Tuning a minibinder against a biotin carboxyl carrier protein

The target is the biotin carboxyl carrier protein of acetyl-CoA carboxylase from Saccharopolyspora erythraea, or possibly one domain of it: MKATSEGVFYRRPAPDADPYVAEGGHVDAGQTVGVIETMKTYSQVRTESSGTAARFLLDDGEEVRTGQNLLEVDDE

The starting binder is a minibinder of 93 residues: SNEEAARDAKSLRKMERAEAIIEFVSEWLDSAESGGPGGLEEIPFAKFVLRFYALDAKKIAKNPKFKKRAEKILKRALAALERLEKLEKKLNQ

The predicted pose of the binder on its target:
Amino acid sequence: MKATSEGVFYRRPAPDADPYVAEGGHVDAGQTVGVIETMKTYSQVRTESSGTAARFLLDDGEEVRTGQNLLEVDDE
Amino acid sequence: SNEEAARDAKSLRKMERAEAIIEFVSEWLDSAESGGPGGLEEIPFAKFVLRFYALDAKKIAKNPKFKKRAEKILKRALAALERLEKLEKKLNQ
Repeated sequence: MKATSEGVFYRRPAPDADPYVAEGGHVDAGQTVGVIETMKTYSQVRTESSGTAARFLLDDGEEVRTGQNLLEVDDE
Repeated sequence: SNEEAARDAKSLRKMERAEAIIEFVSEWLDSAESGGPGGLEEIPFAKFVLRFYALDAKKIAKNPKFKKRAEKILKRALAALERLEKLEKKLNQ
């Protein structure tokens, strides 16, 4: 699963919150798994497929480029 | 080492981003608190980023190289968050 924009990636809605989805957790198509922040705004990162969120390749506060892999989803 | 230099560069970029965001949010708050146009939509974004930048500043402040700058960022981020909470309550009345 690849980033559609550049900015800073976050796995959770706040520093003291649980991630939107844990590694090994199930995801439905269209489910929010993160946020990308671009200095003046942010947007949700949503999956296109259902499956298992096997591995996040970035963590909170890490810079991301367009096309960079964010999450490995294992299809059901 | 190369790993230390990479870590320092990452901390510097985080501090630069935090300083820019705090300045932007502070200027917006000055306007909104004086009766200027201010939307509830901007508050969630500002709170989201400032919470993360405050956490990052706390972590960076543990490094003596950056302690003074990072502590200033932390103090400013927390002050801006307090102003945002007060404004949010006012706008929701």

The site on the target combines strand residues, including V8, Y10, V35, E37, Y42, E62 and E63, with loops that carry R12 to P15, T38 to T41, and D60. The binder meets it with two helices. The first supplies K10, R13, R17 and I21, and the second supplies F45, F48, V49, R51, F52 and Y53.

Nothing here is measured in a lab: every structure is modelled, and every effect is judged from a computed interface. Each design makes one or more swaps in the template, meaning the best binder so far, and is compared with it.

In the binder's second helix, F48 rests against the target's Y10, P13, V35 and Y42, R51 against P15, and F52 against Y10, R12, A14, P15 and D60. Do F48D, R51H and F52L together impair predicted binding? Yes, severely, and the template stays. The binder can no longer be placed reliably. Losing two aromatic rings and bringing a carboxylate to a largely nonpolar patch are plausible causes, though the swaps cannot be separated.

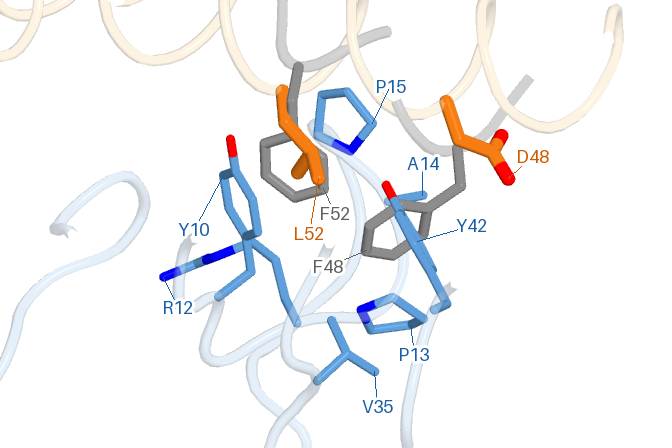
Binder swaps F52L and F48D near the target's Y10, P13, P15 and Y42, with old side chains gray, new ones orange and target residues blue. Each close-up shows one of several predicted models, with close polar atoms joined by dashes; the description keeps to bonds found in a majority of the models.

Also in the second helix, P44 only grazes the target's Y42, and L55 grazes P15. Judge the P44A and L55F design: does predicted binding drop? No, it climbs, and both swaps enter the template. A44 remains at the fringe, but F55 settles against P15. The binder's F24 and F52 gain contact with the target's K40 and P13, respectively, while R13 loses its packing against E63. Aromatic rings pair well with proline, and alanine generally suits a helix better than proline does, so either swap could be helping.

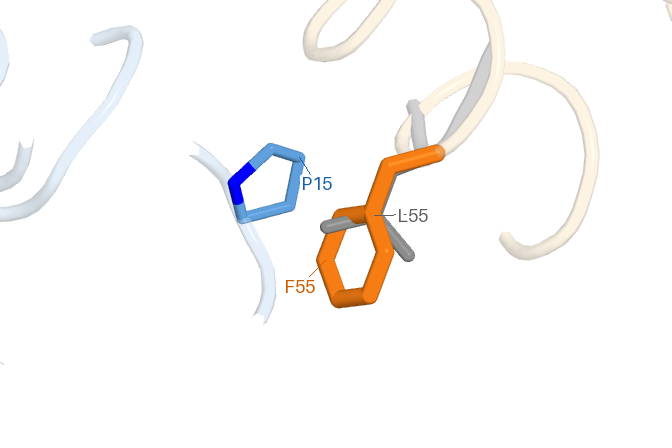
Binder swap L55F beside the target's P15.

The binder's V49 lies against the target's E37. Consider V49S. Does it raise, lower or preserve predicted binding? It roughly preserves it, and the template keeps valine. The smaller serine hardly reaches E37, and the binder's F45 loses touch with the target's M39. The valine contact apparently contributes little.

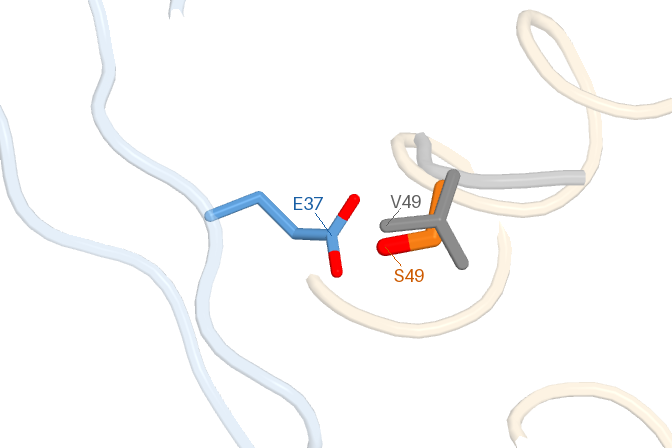
Binder swap V49S beside the target's E37.

F45, in the second helix, spreads across the target's E37, M39, K40, T41 and Y42. If F45L went into the binder, would the modelled complex be more or less stable? Less stable, so the swap is set aside. Leucine still reaches K40, T41 and Y42 but gives up E37 and M39. Being hydrophobic seems insufficient here, as the flat phenyl ring covers more of the loop.

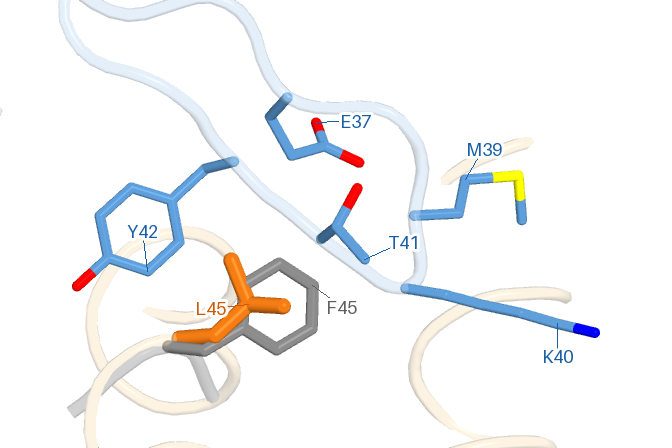
Binder swap F45L among the target's E37, M39, K40, T41 and Y42.

One helical turn from F45 and its loop contacts, F48 covers the target's Y10, P13, V35 and Y42. Is a design with F45I and F48Q predicted to bind worse? Yes, far worse, and neither swap is kept. I45 holds only Y42. Q48 touches P13 and forms hydrogen bonds to the target's Y20 and the backbone of R12, but leaves the rest of its old patch. The binder's Y53 gains packing against E37, and R51 loses P15. The new hydrogen bonds probably cannot repay so much lost nonpolar contact.

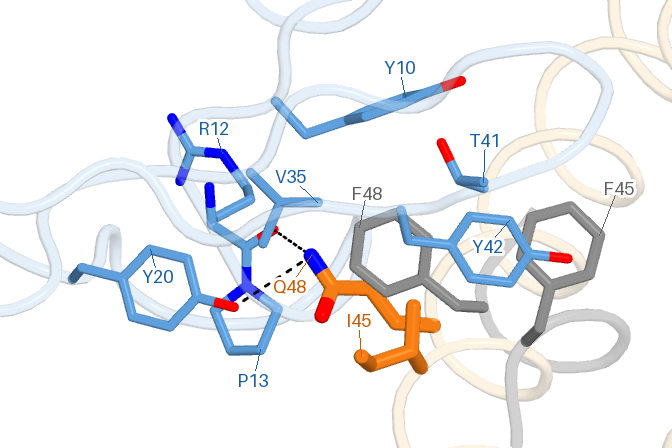
Binder swaps F48Q and F45I near the target's Y10, R12, P13, Y20 and Y42.

In the first helix, K14 just brushes the target's G61, while R17 lies along V8 and M39 and holds E37 by a salt bridge and a backbone hydrogen bond. Do K14L and R17Y, combined with F45V at the M39 loop, impair predicted binding? Yes, drastically, and the template is unchanged. No dependable arrangement of the complex emerges. A charge pair and a broad ring vanish at once, so the blame cannot be pinned on one swap.

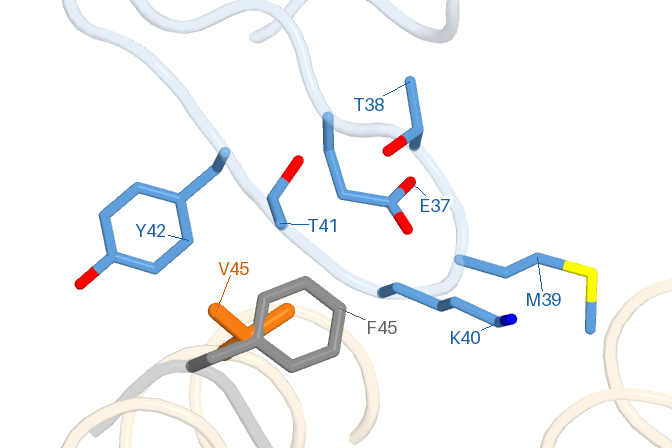
Binder swap F45V by the target's stretch from E37 to Y42.

Now take R17 alone, with those same contacts to the target's V8, E37 and M39. Judge the R17T design: does predicted binding drop? Yes, steeply, so arginine stays. This single swap leaves the binder's position on the target uncertain. Threonine is short, uncharged and less favorable in a helix, which suggests that this position relies on arginine's reach and positive charge beside an acidic surface.

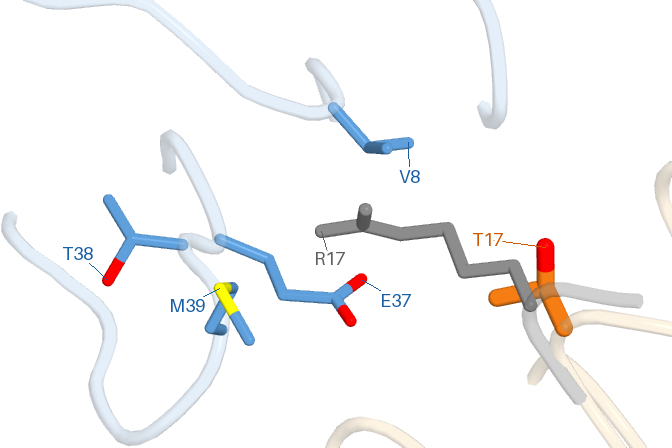
Binder swap R17T near the target's V8, E37, T38 and M39.

Back in the second helix, F45 covers the target's E37 and M39 to Y42, F48 the patch around Y10 and Y42, and F55 the ring of P15. Consider F45W, F48L and F55Q together. Do they raise, lower or preserve predicted binding? They lower it and are not carried forward. W45 adds a hydrogen bond to the backbone of T41 but misses E37 and M39, just as leucine did. L48 loses Y42, while Q55 still touches P15. The binder's K10 also loses its salt bridge to E62, and F52 its contact with P13. Poorer coverage by the new side chains is a likely shared cause.

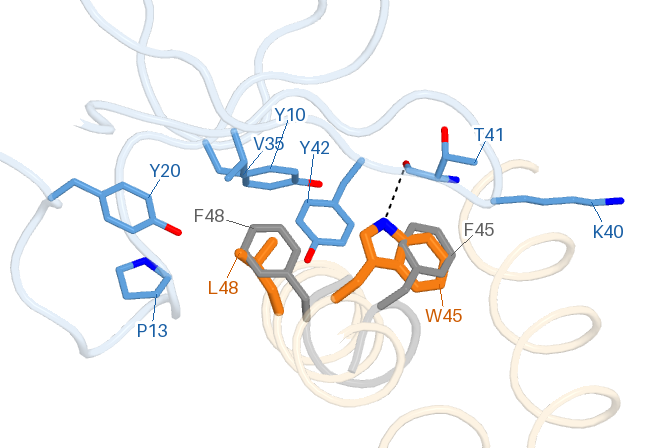
Binder swaps F45W and F48L near the target's Y10, P13, V35, K40, T41 and Y42.

The template's F52 touches the target's Y10, R12 to P15, and D60, with F55 alongside on P15. If F52W and F55V went in, would the modelled complex be more or less stable? About equally stable, and the template stands. W52 keeps all its partners except P13, and V55 still meets P15. Elsewhere, the binder's K10, F24 and F45 lose their links to E62, K40 and E37, respectively. Another aromatic ring seems acceptable at 52, at least in this pairing.

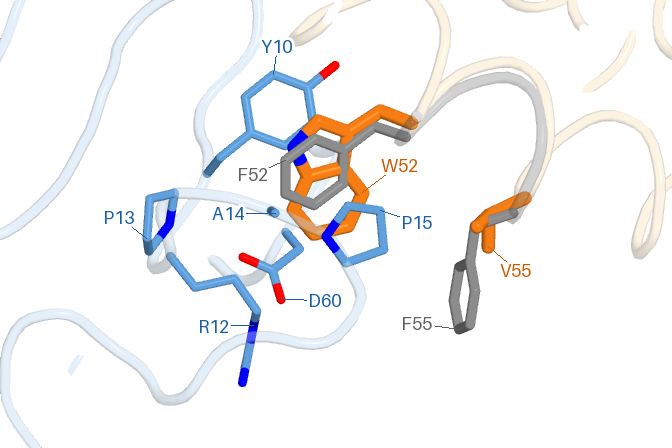
Binder swaps F52W and F55V near the target's Y10, R12 to P15, and D60.

That same F52 has the target's acidic D60 among its neighbors, along with Y10 and the P15 loop. Is the F52K design predicted to bind worse? Yes, much worse, and phenylalanine remains. The modelling finds no trustworthy placement for the binder. Lysine could in principle pair with D60, but a thin, charged chain is probably a poor substitute for a ring among tyrosine, alanine and prolines.

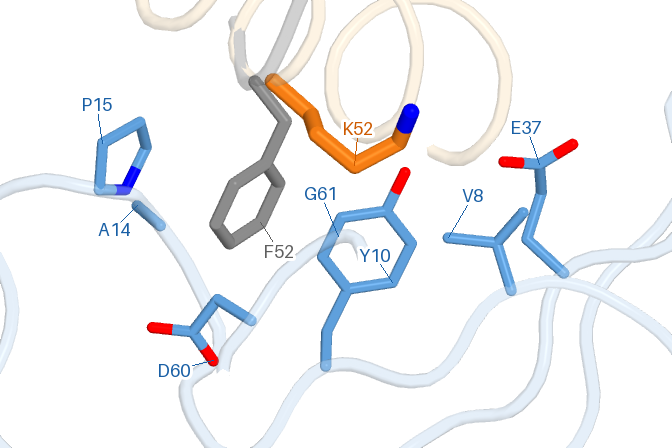
Binder swap F52K, laid onto the template's pose, near the target's Y10, A14, P15 and D60.

I21, in the first helix, makes a nonpolar contact with the target's M39. Does I21K impair predicted binding? No, it improves it, and K21 joins the template. The lysine forms a salt bridge with the target's E37 and hydrogen bonds to the backbone of T38 and M39. The binder's R17 gives up its E37 salt bridge and M39 contact and pairs with E63 instead. Unlike position 52, this spot seems to offer an amino group a ready cluster of oxygen atoms, and R17 is freed to serve another acid.

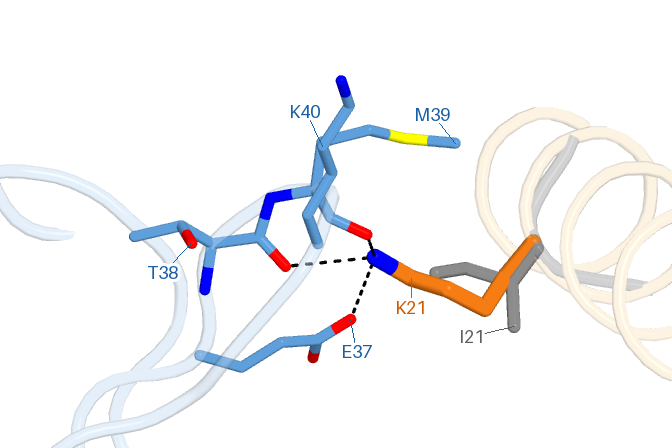
Binder swap I21K beside the target's E37, T38, M39 and K40.

Along the first helix, E3 and M15 have no lasting contact with the target, while F24 leans on its M39 and K40. Judge the E3A, M15L and F24Y design: does predicted binding drop? No, it climbs, and the template takes all three swaps. A3 and L15 stay off the interface, and Y24 keeps the same partners. The contacts do not explain the gain, and no single swap can be credited.

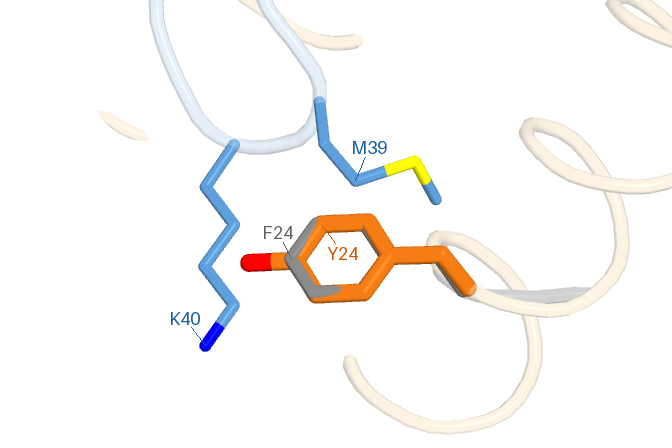
Binder swap F24Y beside the target's M39 and K40.

The template's K21 engages the target's E37 and the backbone of T38 and M39. Consider K21D. Does it raise, lower or preserve predicted binding? It lowers it sharply, so lysine stays. D21 finds a salt bridge with the target's K40 but loses all of lysine's bonds. The binder's Y24 and F45 both come away from M39, and R13 parts from E63. A carboxylate cannot donate those hydrogen bonds and is likely repelled by E37, which fits the predicted order here: lysine, then isoleucine, then aspartate.

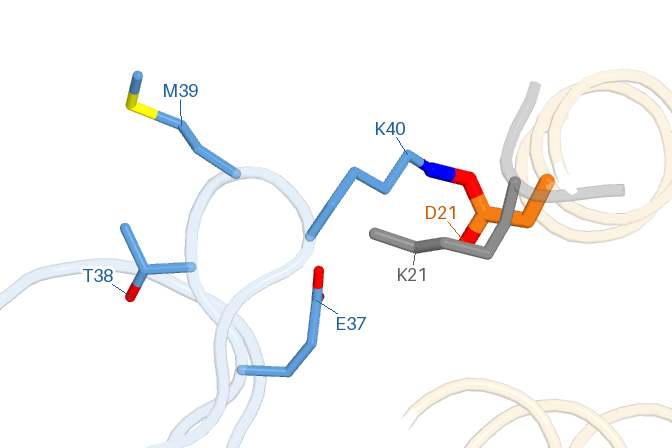
Binder swap K21D beside the target's E37, T38, M39 and K40.

N2, at the start of the first helix, makes no persistent contact with the target. If N2D went in, would the modelled complex be more or less stable? About equally stable, and the swap is not adopted. D2 is also out of reach of the target, which probably explains the indifference. The salt bridge from the binder's R13 to E63 disappears at no evident cost.

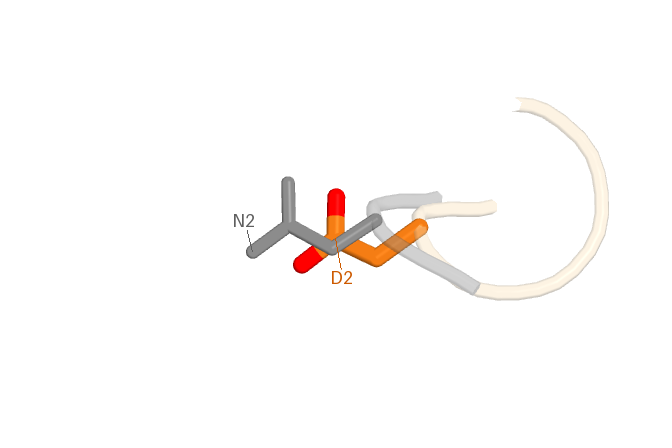
Binder swap N2D, with no target residue close enough to be drawn.

In the second helix, F48 sits on the target's Y10, P13, V35 and Y42, V49 on E37, and F55 on P15. Is a design with F48H, V49N and F55M predicted to bind worse? Yes, far worse, and the template holds. The binder has no well-defined position on the target. Since earlier swaps at 49 and 55 were tolerated, the more polar histidine at 48 is the leading suspect, though it is never tested alone.

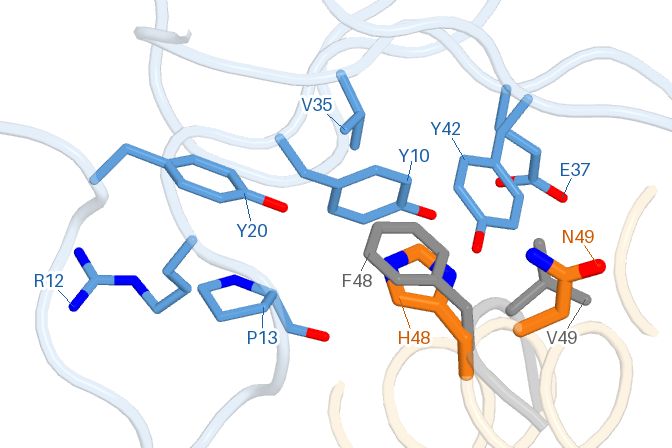
Binder swaps F48H and V49N near the target's Y10, P13, V35, E37 and Y42.

The template's K10 now only skims the target's E62, while Y24 rests on M39 and K40, and V49 on E37. Do K10L, Y24L and V49M impair predicted binding? Yes, heavily, and none is kept. L10 has no regular partner, L24 scarcely reaches M39, and M49 stays against E37. The binder's F52 also slips off P13. Losing the ring at 24 may matter most, but the lost charge at 10 or extra bulk at 49 could contribute.

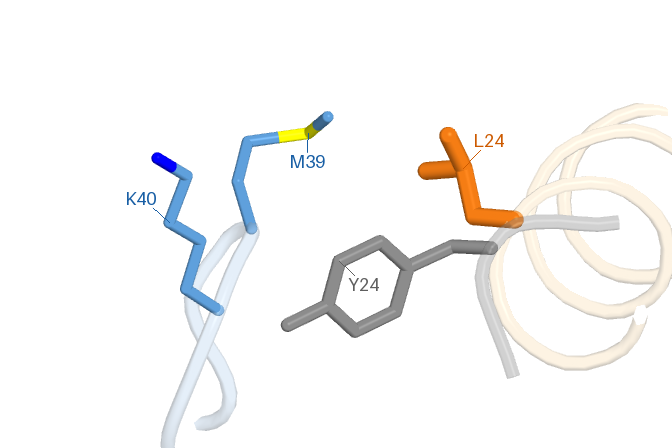
Binder swap Y24L beside the target's M39 and K40.

The best design overall carries E3A, M15L, I21K, F24Y, P44A and L55F. Its interface is modelled with confidence, and it is predicted to bind far better than the starting binder.

Its sequence is: SNAEAARDAKSLRKLERAEAKIEYVSEWLDSAESGGPGGLEEIAFAKFVLRFYAFDAKKIAKNPKFKKRAEKILKRALAALERLEKLEKKLNQ

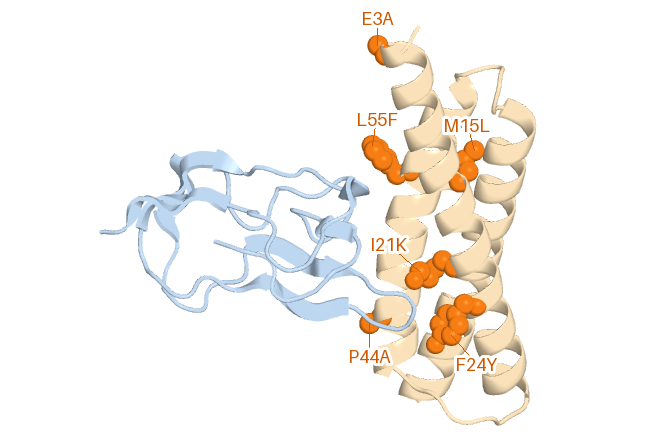
The whole final complex, with the target pale blue, the binder pale orange and the side chains that differ from the start as orange spheres.

For this target, the predictions favor positive charge on the binder's first helix and aromatic rings on its second. Arginine at 17 reaches the target's V8, G61 backbone and E63, while lysine at 21 serves E37 and the neighboring backbone. Phenylalanine at 45 spans the target from E37 to Y42, and a ring at 52, phenylalanine or possibly tryptophan, covers Y10 and the P15 loop. Phenylalanine at 48, over Y10, P13, V35 and Y42, and an aromatic at 24, over M39 and K40, also look valuable, though that evidence comes only from combined swaps. Positions 2, 49 and 55 appear more forgiving. The predictions argue against a short, uncharged residue at 17, an acid at 21, a smaller aliphatic side chain at 45, and trading the rings at 48 or 52 for polar or charged groups, even when a new hydrogen bond or salt bridge seems within reach.